The starting design was a 122-residue nanobody (VHH) directed at a proline hydroxylase from Gammaproteobacteria. All structures here were modelled, and every verdict reflects a predicted interface score, not an affinity measurement. Residues are numbered sequentially along each chain, without an antibody numbering scheme.

Target sequence: MSFGLLVPKLKTLYGKKMYVGLSRVVIPGVTFLAHHDIFAKDAPDSFKAKSLQAQFAANVYLSMPSEGGALQIWKDELSTEEFDAMRGDSYGIEPYLLGEPALEIRPEIGDLLIFNSRCMHSVTAGVDDLRLSLSCFIGYCGTENLLSFWS

Starting nanobody: QVQLQESGGGSVQAGGSLKLSCAASGRTSTIKTVGWFRQAPGQDREFVATINTQLIMEYADSVKGRFTISRDNAKNTGYLQMNSLKPEDTAVYYCAASKKAFVYPNGEWDYWGQGTQVTVSS

The predicted pose of the binder on its target:
């Protein structure tokens, strides 16, 4: 299978070593505010930041609360300037300020979700147990290039 | 501005526990995210764990389930509880802090401590 030929490894991207794979813990009652993930904000002025055509988050869910913990995704990609203007001093935007999400997905334990992480996204608060995920980013740089992986 | 001071390092047998502390002083109200990194001899510095003001926590896969990050904002102190220690956990551990409420492990961190040595004997 062609996917089996991809061997993810830690790479030096744009002069920095990158970590691949991390566990994220969100406790009950916590909303993960709407945000976007833009590689160029981590490595500004890098040549390879300009070569990314798409960026995805890949999440596997290891624990989920009985209610809540849903991923919400909005269709539009906000520019860095638009996002920064809307969030003010916060790290993210309150989801109600973005209107209705295009998609809401409550993953089951063991699910793999892959989504365009440049789109605004949030996680709704859970009620009774931890939301535990294992995640990384996937970068697409055209059909001639291997996929990039980082966290 | 902000100074970070680690403590709690030392030597321990495999399977043992240590608790690291990171005391912040100066303009500590600007700190939004606290993180721990480590560097073993001959290796690059690697991410261990982070915690933000909303208590969203992130862990490197190699320490998940064994290490717990926490913070006490009243004391301006972050903590790393390290259980079930292995020889491969031997490293200098660094505290880091960011003015951003969310900062990725590969992102820019504003303040760094000087490091504390952790040595785990087999």
């Amino acid at each position: 299978m062609s996917f089996g030929l991809l061997v993810p490894k830690l790479k030096t991207l744009y002069g920095k070593k990158m970590y691949v794979g991390l566990s994220r813990v969100v406790i009950p009652g916590v909303t993960f505010l709407a945000h976007h993930d833009i590689f160029a904000k981590d490595a500004p002025d890098s040549f390879k930041a300009k070569s990314l055509q798409a960026q995805f988050a890949a999440n596997v869910y290891l624990s989920m609360p009985s209610e809540g913990g849903a991923l919400q995704i909005w269709k539009d990609e906000l520019s860095t300037e638009e996002f920064d203007a809307m969030r003010g001093d916060s790290y993210g935007i309150e989801p109600y300020l973005l209107g209705e999400p295009a998609l809401e997905i409550r993953p089951e334990i063991g699910d793999l979700l892959i989504f365009n992480s440049r789109c605004m996204h949030s996680v709704t608060a859970g009620v009774d147990d931890l939301r535990l995920s294992l995640s990384c980013f996937i970068g697409y740089c055209g059909t001639e290039n291997l996929l990039s992986f980082w966290s | 501005q902000v100074q970070l001071q680690e403590s709690g390092g030392g030597s321990v047998q495999a399977g043992g526990s240590l608790k690291l502390s990171c005391a912040a002083s100066g303009r500590t109200s600007t700190i939004k995210t606290v993180g721990w990194f480590r560097q073993a001899p001959g290796q690059d510095r690697e991410f261990v764990a982070t915690i933000n003001t909303q208590l969203i926590m992130e862990y490197a896969d190699s320490v998940k389930g064994r290490f717990t990050i926490s913070r006490d904002n009243a004391k301006n102190t972050g903590y790393l509880q390290m259980n079930s220690l292995k020889p491969e956990d031997t490293a200098v551990y660094y505290c880091a802090a960011s003015k951003k409420a969310f900062v990725y492990p590969n992102g820019e961190w504003d303040y760094w401590g000087q490091g504390t040595q952790v040595t785990v004997s087999s």

The binder's CDR2 lay along a target strand, with M57 and Y59 hydrogen bonding backbone to backbone with target V25 and S23. Beside them, I56 rested against target R24, V30 and F32, and E58 formed a salt bridge with R24. CDR3 reached from target Y91, contacted by A101 and F102, past D37, which hydrogen bonded with Y104, to M18 and Y19, contacted by N106. Framework residues, including F37 and F47, also gathered around target Y19. Each variant was compared with the parent sequence, meaning the best design up to that point.

The first variant, A101P/V103H in CDR3, gave a predicted gain. Proline kept alanine's contact with target Y91 and added the neighbouring loop residue S90, while position 103 made no lasting contact as either valine or histidine. Proline may have both filled space and stiffened the loop, but the two mutations were not separated, so neither can take the credit. Both entered the parent sequence.

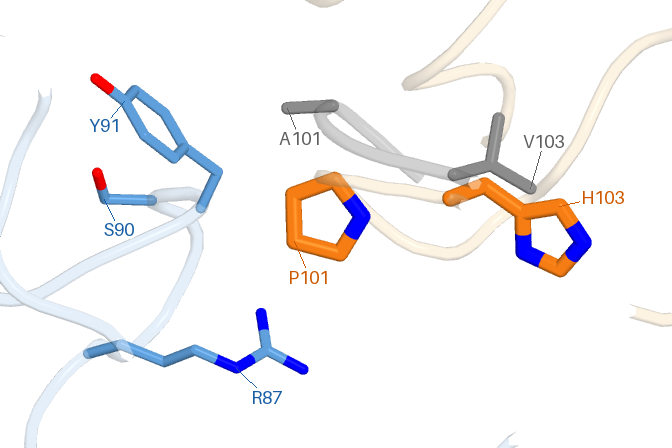
A101P/V103H is shown near target R87, S90 and Y91, with old side chains in gray, new ones in orange and target residues in blue. Only one of the repeated predictions is pictured each time, with dashes for its possible hydrogen bonds; some don't hold up in repeat predictions, and the text doesn't count them.

Y104P, further along CDR3, left computed binding essentially unchanged. The tyrosine had hydrogen bonded with target D37 and leaned against D37 and F137, whereas proline touched D42 instead. The tyrosine's contacts were apparently replaceable, perhaps because the new contact or a more rigid backbone compensated. The parent sequence kept Y104.

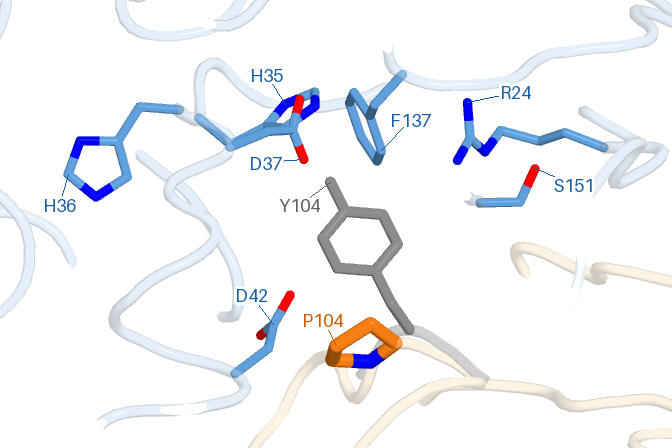
Y104P is shown with target residues including D37, D42 and F137.

With G107Y, also in CDR3, computed binding went up. Glycine had only grazed target D42, but tyrosine reached L13 and M18 in the loop region, along with F39, D42 and A43. This largely nonpolar patch suits an aromatic ring, and covering it probably explains the gain. Y107 was carried forward.

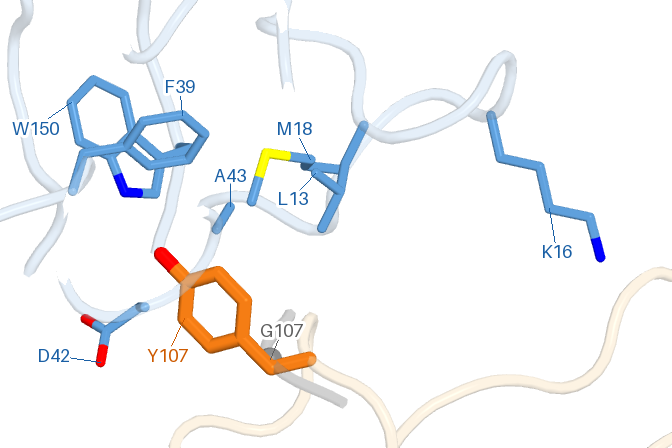
G107Y is shown among target L13, M18, F39, D42 and A43.

L55I/Y104S, pairing a CDR2 mutation with one in CDR3, was inferior by the score. Position 55 was peripheral: leucine brushed target V25 and I27, and isoleucine only I27. Serine at 104 gave up D37 and F137 for a hydrogen bond to the backbone of target S151, and binder Y107 lost touch with F39 and A43. Since proline had been tolerated at 104, losing the tyrosine's contacts is an incomplete explanation. Serine may have loosened the loop, or L55I may have contributed.

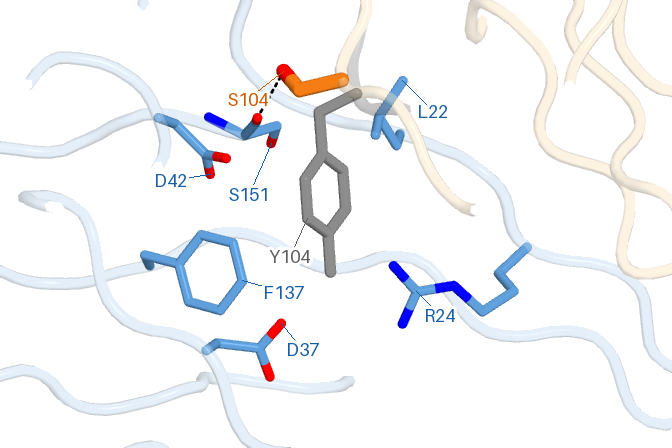
Y104S is shown with target residues including D37, F137 and S151.

For P105T in CDR3, the predicted effect was negative. Proline had sat against L22 on the target strand, and threonine found no stable partner. Binder N106 also lost its contact with target M18 and its hydrogen bond to the Y19 backbone, while framework A60 came away from Y19. The spread of these changes suggests that the proline ring helped hold its neighbour in position.

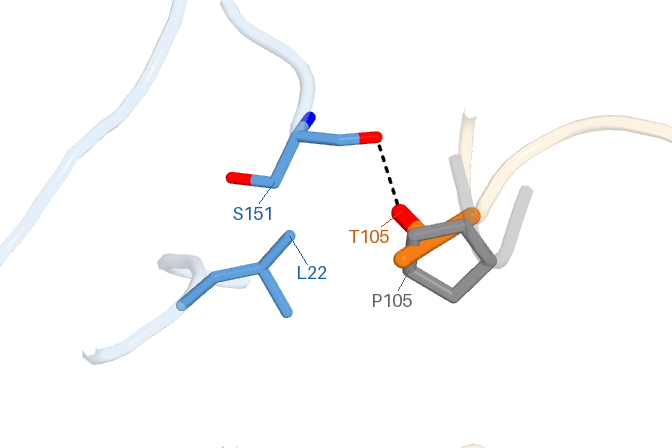
P105T is shown beside target L22 and S151.

K100N, earlier in CDR3, produced a predicted loss. Neither lysine nor asparagine engaged the target consistently, and the only contact lost was between binder Y107 and target A43. An effect on loop shape or overall charge is possible, but the contacts do not explain this result.

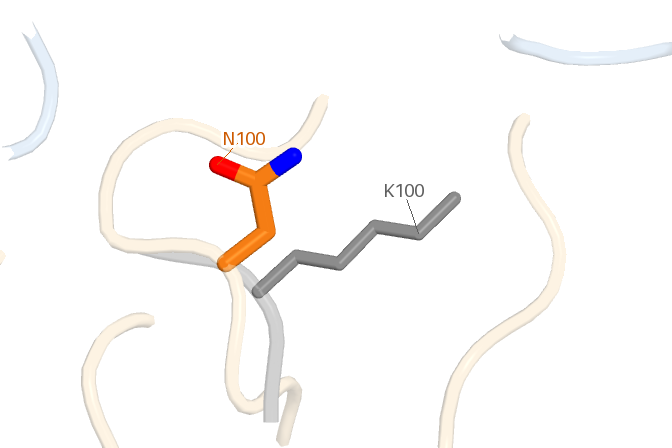
K100N is shown with no target residue near enough to be drawn.

N106H in CDR3 sent computed binding sharply down. Asparagine had nestled against target M18 and Y19 and hydrogen bonded to the backbones of Y19 and S151, tying the loop to the target's C-terminus. Histidine kept none of this and lay against W150 instead, while binder F102 lost target Y91. A compact amide can donate and accept hydrogen bonds at close quarters, and the larger ring probably could not match that geometry.

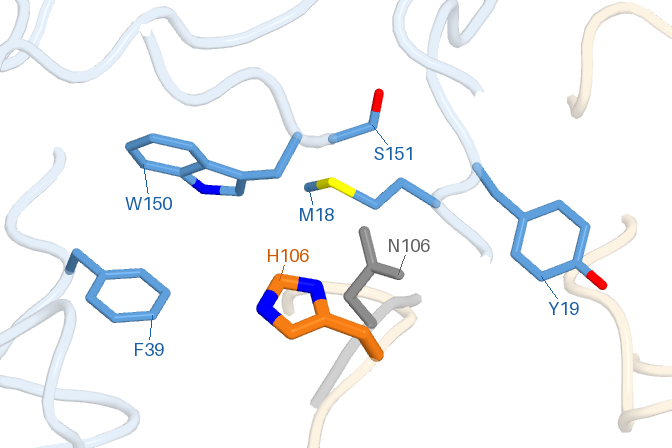
N106H is shown with target M18, Y19, W150 and S151.

In CDR2, Y59S brought a large predicted loss. The backbone hydrogen bond with target S23 survived, but the ring's contact with V25 disappeared, and a new contact between framework K64 and target L62 did not make up for it. Strand pairing alone thus seemed insufficient, with the aromatic side chain probably needed to cover the nonpolar valine.

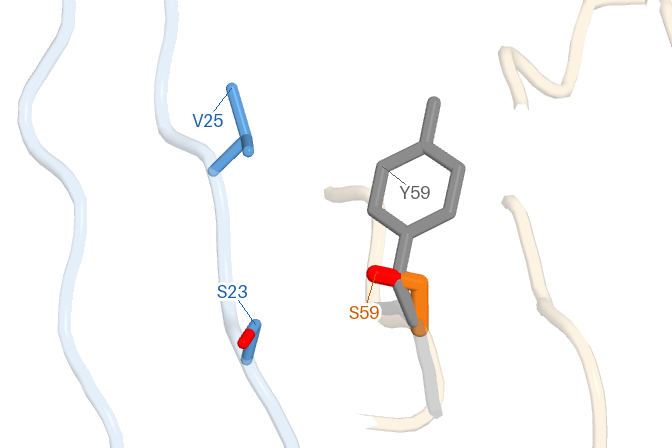
Y59S is shown next to target S23 and V25.

M57Y/N106M, which altered both CDR2 and CDR3, was far inferior by the score. The variant could not be placed reliably on the target, so its contacts are unknown. In the parent sequence, M57 had paired with and rested against target V25, and N106 had bonded to the Y19 and S151 backbones. Methionine cannot reproduce those amide hydrogen bonds, which offers a plausible cause, although the bulkier residue at 57 may also have mattered.

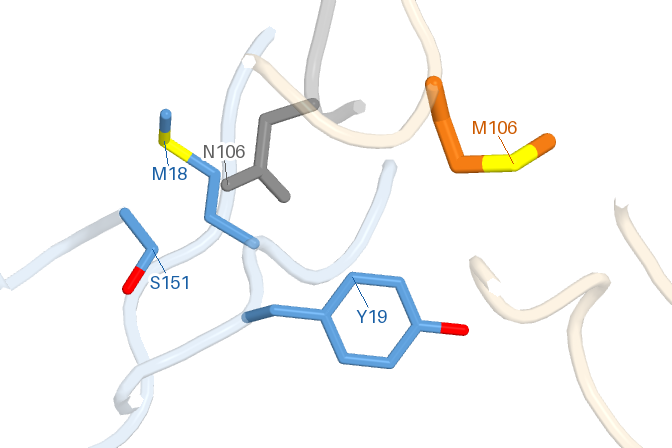
N106M is shown near target M18, Y19 and S151.

The predicted effect of N106G/Y107G in CDR3 was strongly negative. G106 merely skimmed target S151, and G107 fell back to a faint contact with D42, leaving the nonpolar patch uncovered. Framework F47 also lost target Y19. Binder K100 gained a salt bridge with target D42 and a hydrogen bond to the K41 backbone, and Y104 met D42, but these did not rescue the design. The result agreed with the earlier single mutations at both positions, and adjacent glycines may also have made the loop too flexible.

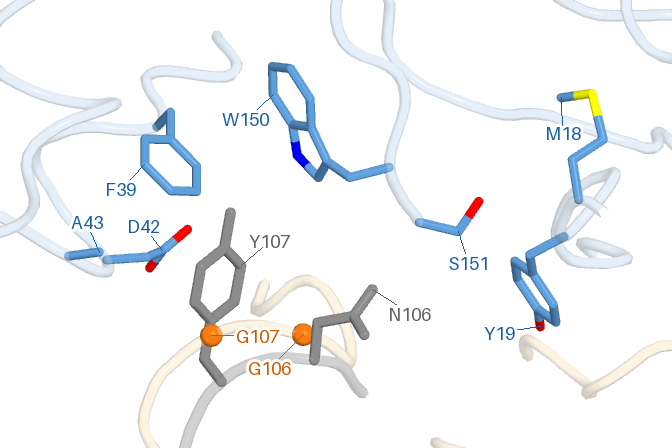
N106G/Y107G is shown with target residues including M18, Y19, F39, D42 and S151.

With I56S in CDR2, computed binding dropped steeply, and no dependable binding arrangement emerged. In the parent sequence, isoleucine had fitted against target R24, V26 and F32. A small polar serine would leave that mostly greasy site unfilled, right beside the paired backbones.

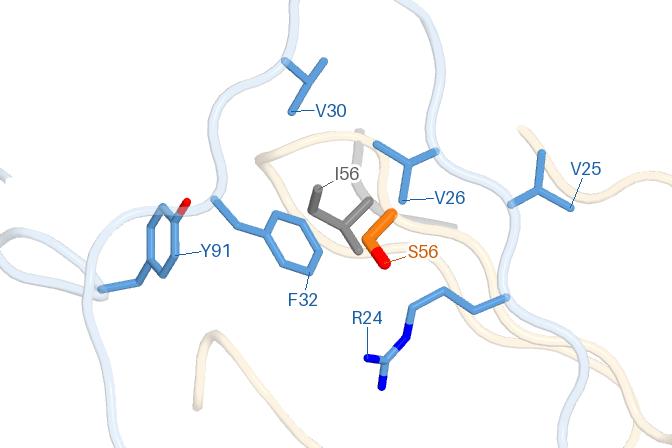
I56S is shown with target residues including R24, V26 and F32.

I56L, at the same site, gave a predicted loss, though a smaller one. Leucine retained target R24 and F32 but no longer reached V26, and binder F102 lost its own contact with F32. Because the two side chains have the same size and similar hydrophobicity, shape was the likely difference. Isoleucine branches next to the backbone, which also favors an extended strand.

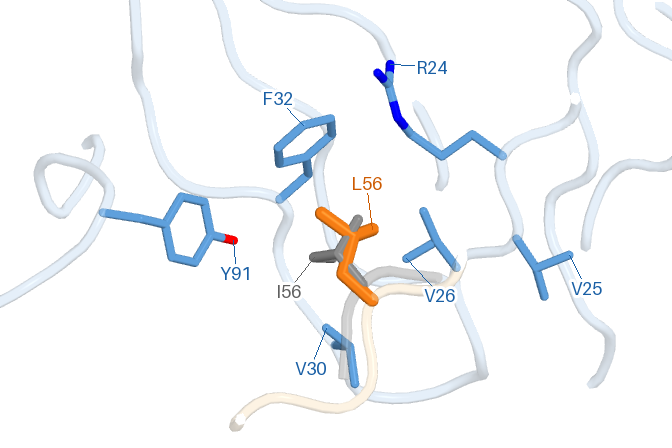
I56L is shown against target R24, V26 and F32.

L55G/Y104D, spanning CDR2 and CDR3, scored far below the parent sequence, and its placement was too uncertain to assign contacts. Glycine removed a side chain that had lightly touched target V25 and I27, and may have slackened CDR2. Aspartate replaced the tyrosine that had met D37 and F137, putting a negative charge where target D37 and D42 could repel it. Either change could have been responsible.

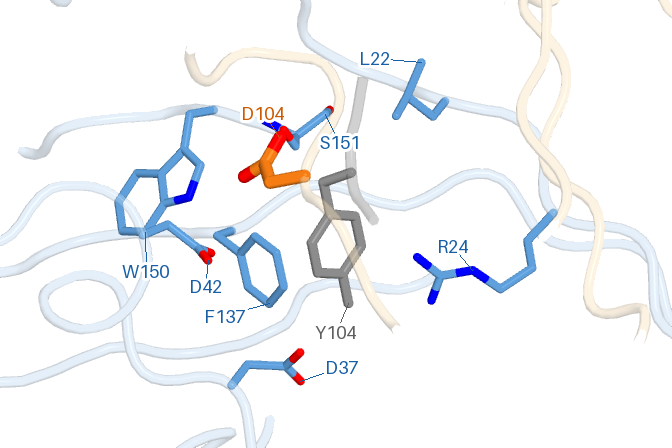
Y104D is shown with target residues including D37, D42 and F137.

For F102K in CDR3, the predicted effect was positive. Phenylalanine had lain against target F32 and Y91. Lysine gave up F32 but kept Y91, added H35, hydrogen bonded to the H36 backbone and formed a salt bridge with D37. Its hydrocarbon stem could apparently still lie along the rings while its charged tip reached polar partners. In CDR2, N52 gained target Y91 and Q54 bonded to the T31 and L33 backbones, although Y104 in CDR3 no longer rested against D37. K102 joined the parent sequence.

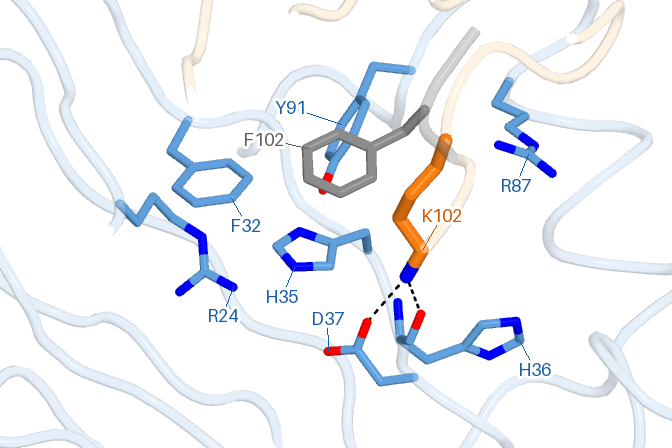
F102K is shown among target F32, H35, H36, D37 and Y91.

E58W/K102R, in CDR2 and CDR3, lowered computed binding. Tryptophan kept contact with target L22 and R24 and added F32, but forfeited the salt bridge with R24. Arginine preserved lysine's interactions and added a hydrogen bond to H35. Framework F47 gained target L22, while N52 lost Y91 and Q54 lost its bonds to T31 and L33. The missing charge pair and the disturbed CDR2 are plausible causes, but neither mutation was tested alone.

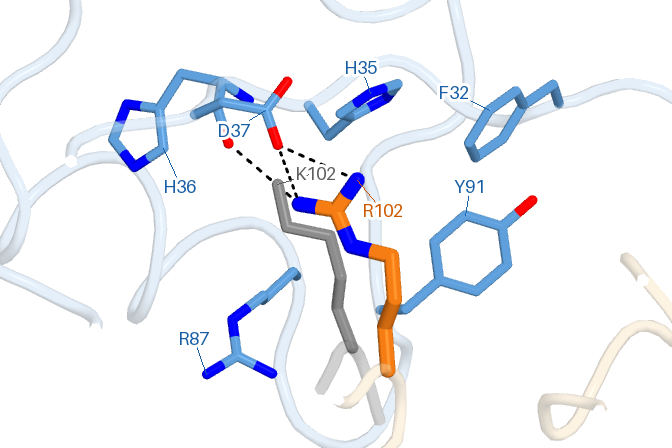
K102R is shown with target residues including H35, H36, D37 and Y91.

I56P in CDR2 led to a large predicted loss, with no trustworthy model of the complex. Proline would be unlikely to fill isoleucine's place against target R24, V26 and F32, and its constrained backbone could distort the strand pairing at binder M57.

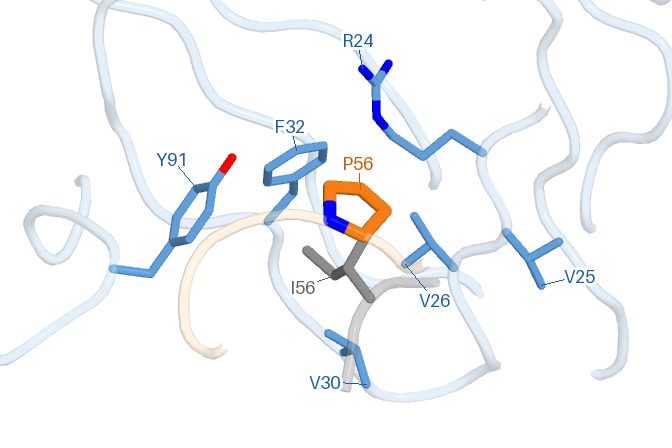
I56P is laid onto the earlier design's pose near target R24, V26 and F32.

P101L in CDR3 was markedly inferior by the score. Leucine touched target S90 and Y91 just as proline had, so its own contacts did not explain the drop. Elsewhere, binder N52 lost Y91 and Q54 lost its bonds to T31 and L33, while framework R45 and E46 gained target Y19 and F47 gained L22. This pattern suggests that the nanobody shifted, perhaps through leucine's extra bulk or the loss of proline's rigidity.

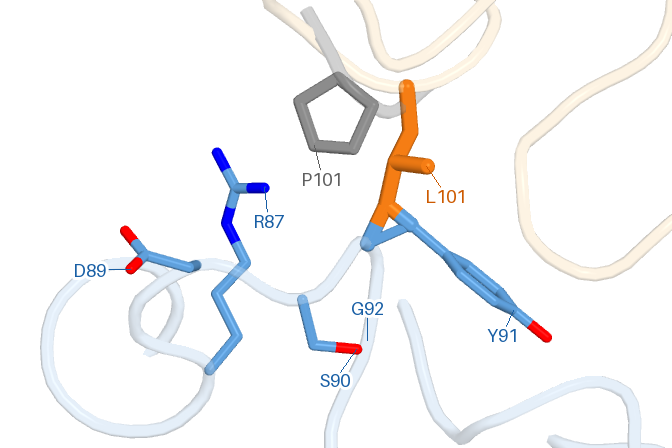
P101L is shown beside target residues including S90 and Y91.

The best design overall carried A101P/F102K/V103H/G107Y, all in CDR3. It was far superior to the starting design by the score, and its interface was predicted with confidence.

Final nanobody: QVQLQESGGGSVQAGGSLKLSCAASGRTSTIKTVGWFRQAPGQDREFVATINTQLIMEYADSVKGRFTISRDNAKNTGYLQMNSLKPEDTAVYYCAASKKPKHYPNYEWDYWGQGTQVTVSS

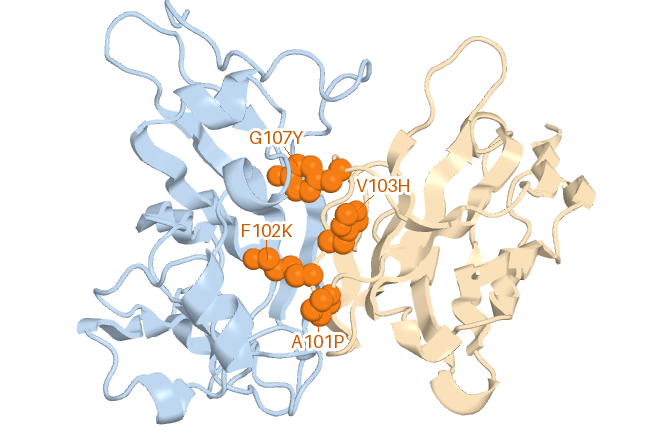
The final complex is shown with the target in pale blue, the binder in pale orange and the side chains that differ from the start as orange spheres.

For this target, the predictions favor a CDR2 that pairs with the strand at S23 and V25 and supports that pairing with well-fitted side chains. That means isoleucine at binder 56 against target R24, V26 and F32, and an aromatic ring at 59 over V25. M57 and the E58 salt bridge with target R24 are sensible to keep, though both were changed only in combination.

In CDR3, the predictions favor proline at 101 beside target S90 and Y91, lysine at 102 reaching H36 and D37, proline at 105 against L22, asparagine at 106 bridging the Y19 and S151 backbones, and tyrosine at 107 covering L13, F39 and A43. Position 104 accepted tyrosine or proline, and K100 was preferred to asparagine for unclear reasons. The predictions argue against shrinking 56 or 59, reshaping 56 even conservatively, replacing the prolines at 101 and 105 or the amide at 106, and, more tentatively, placing an acid at 104 near target D37 and D42.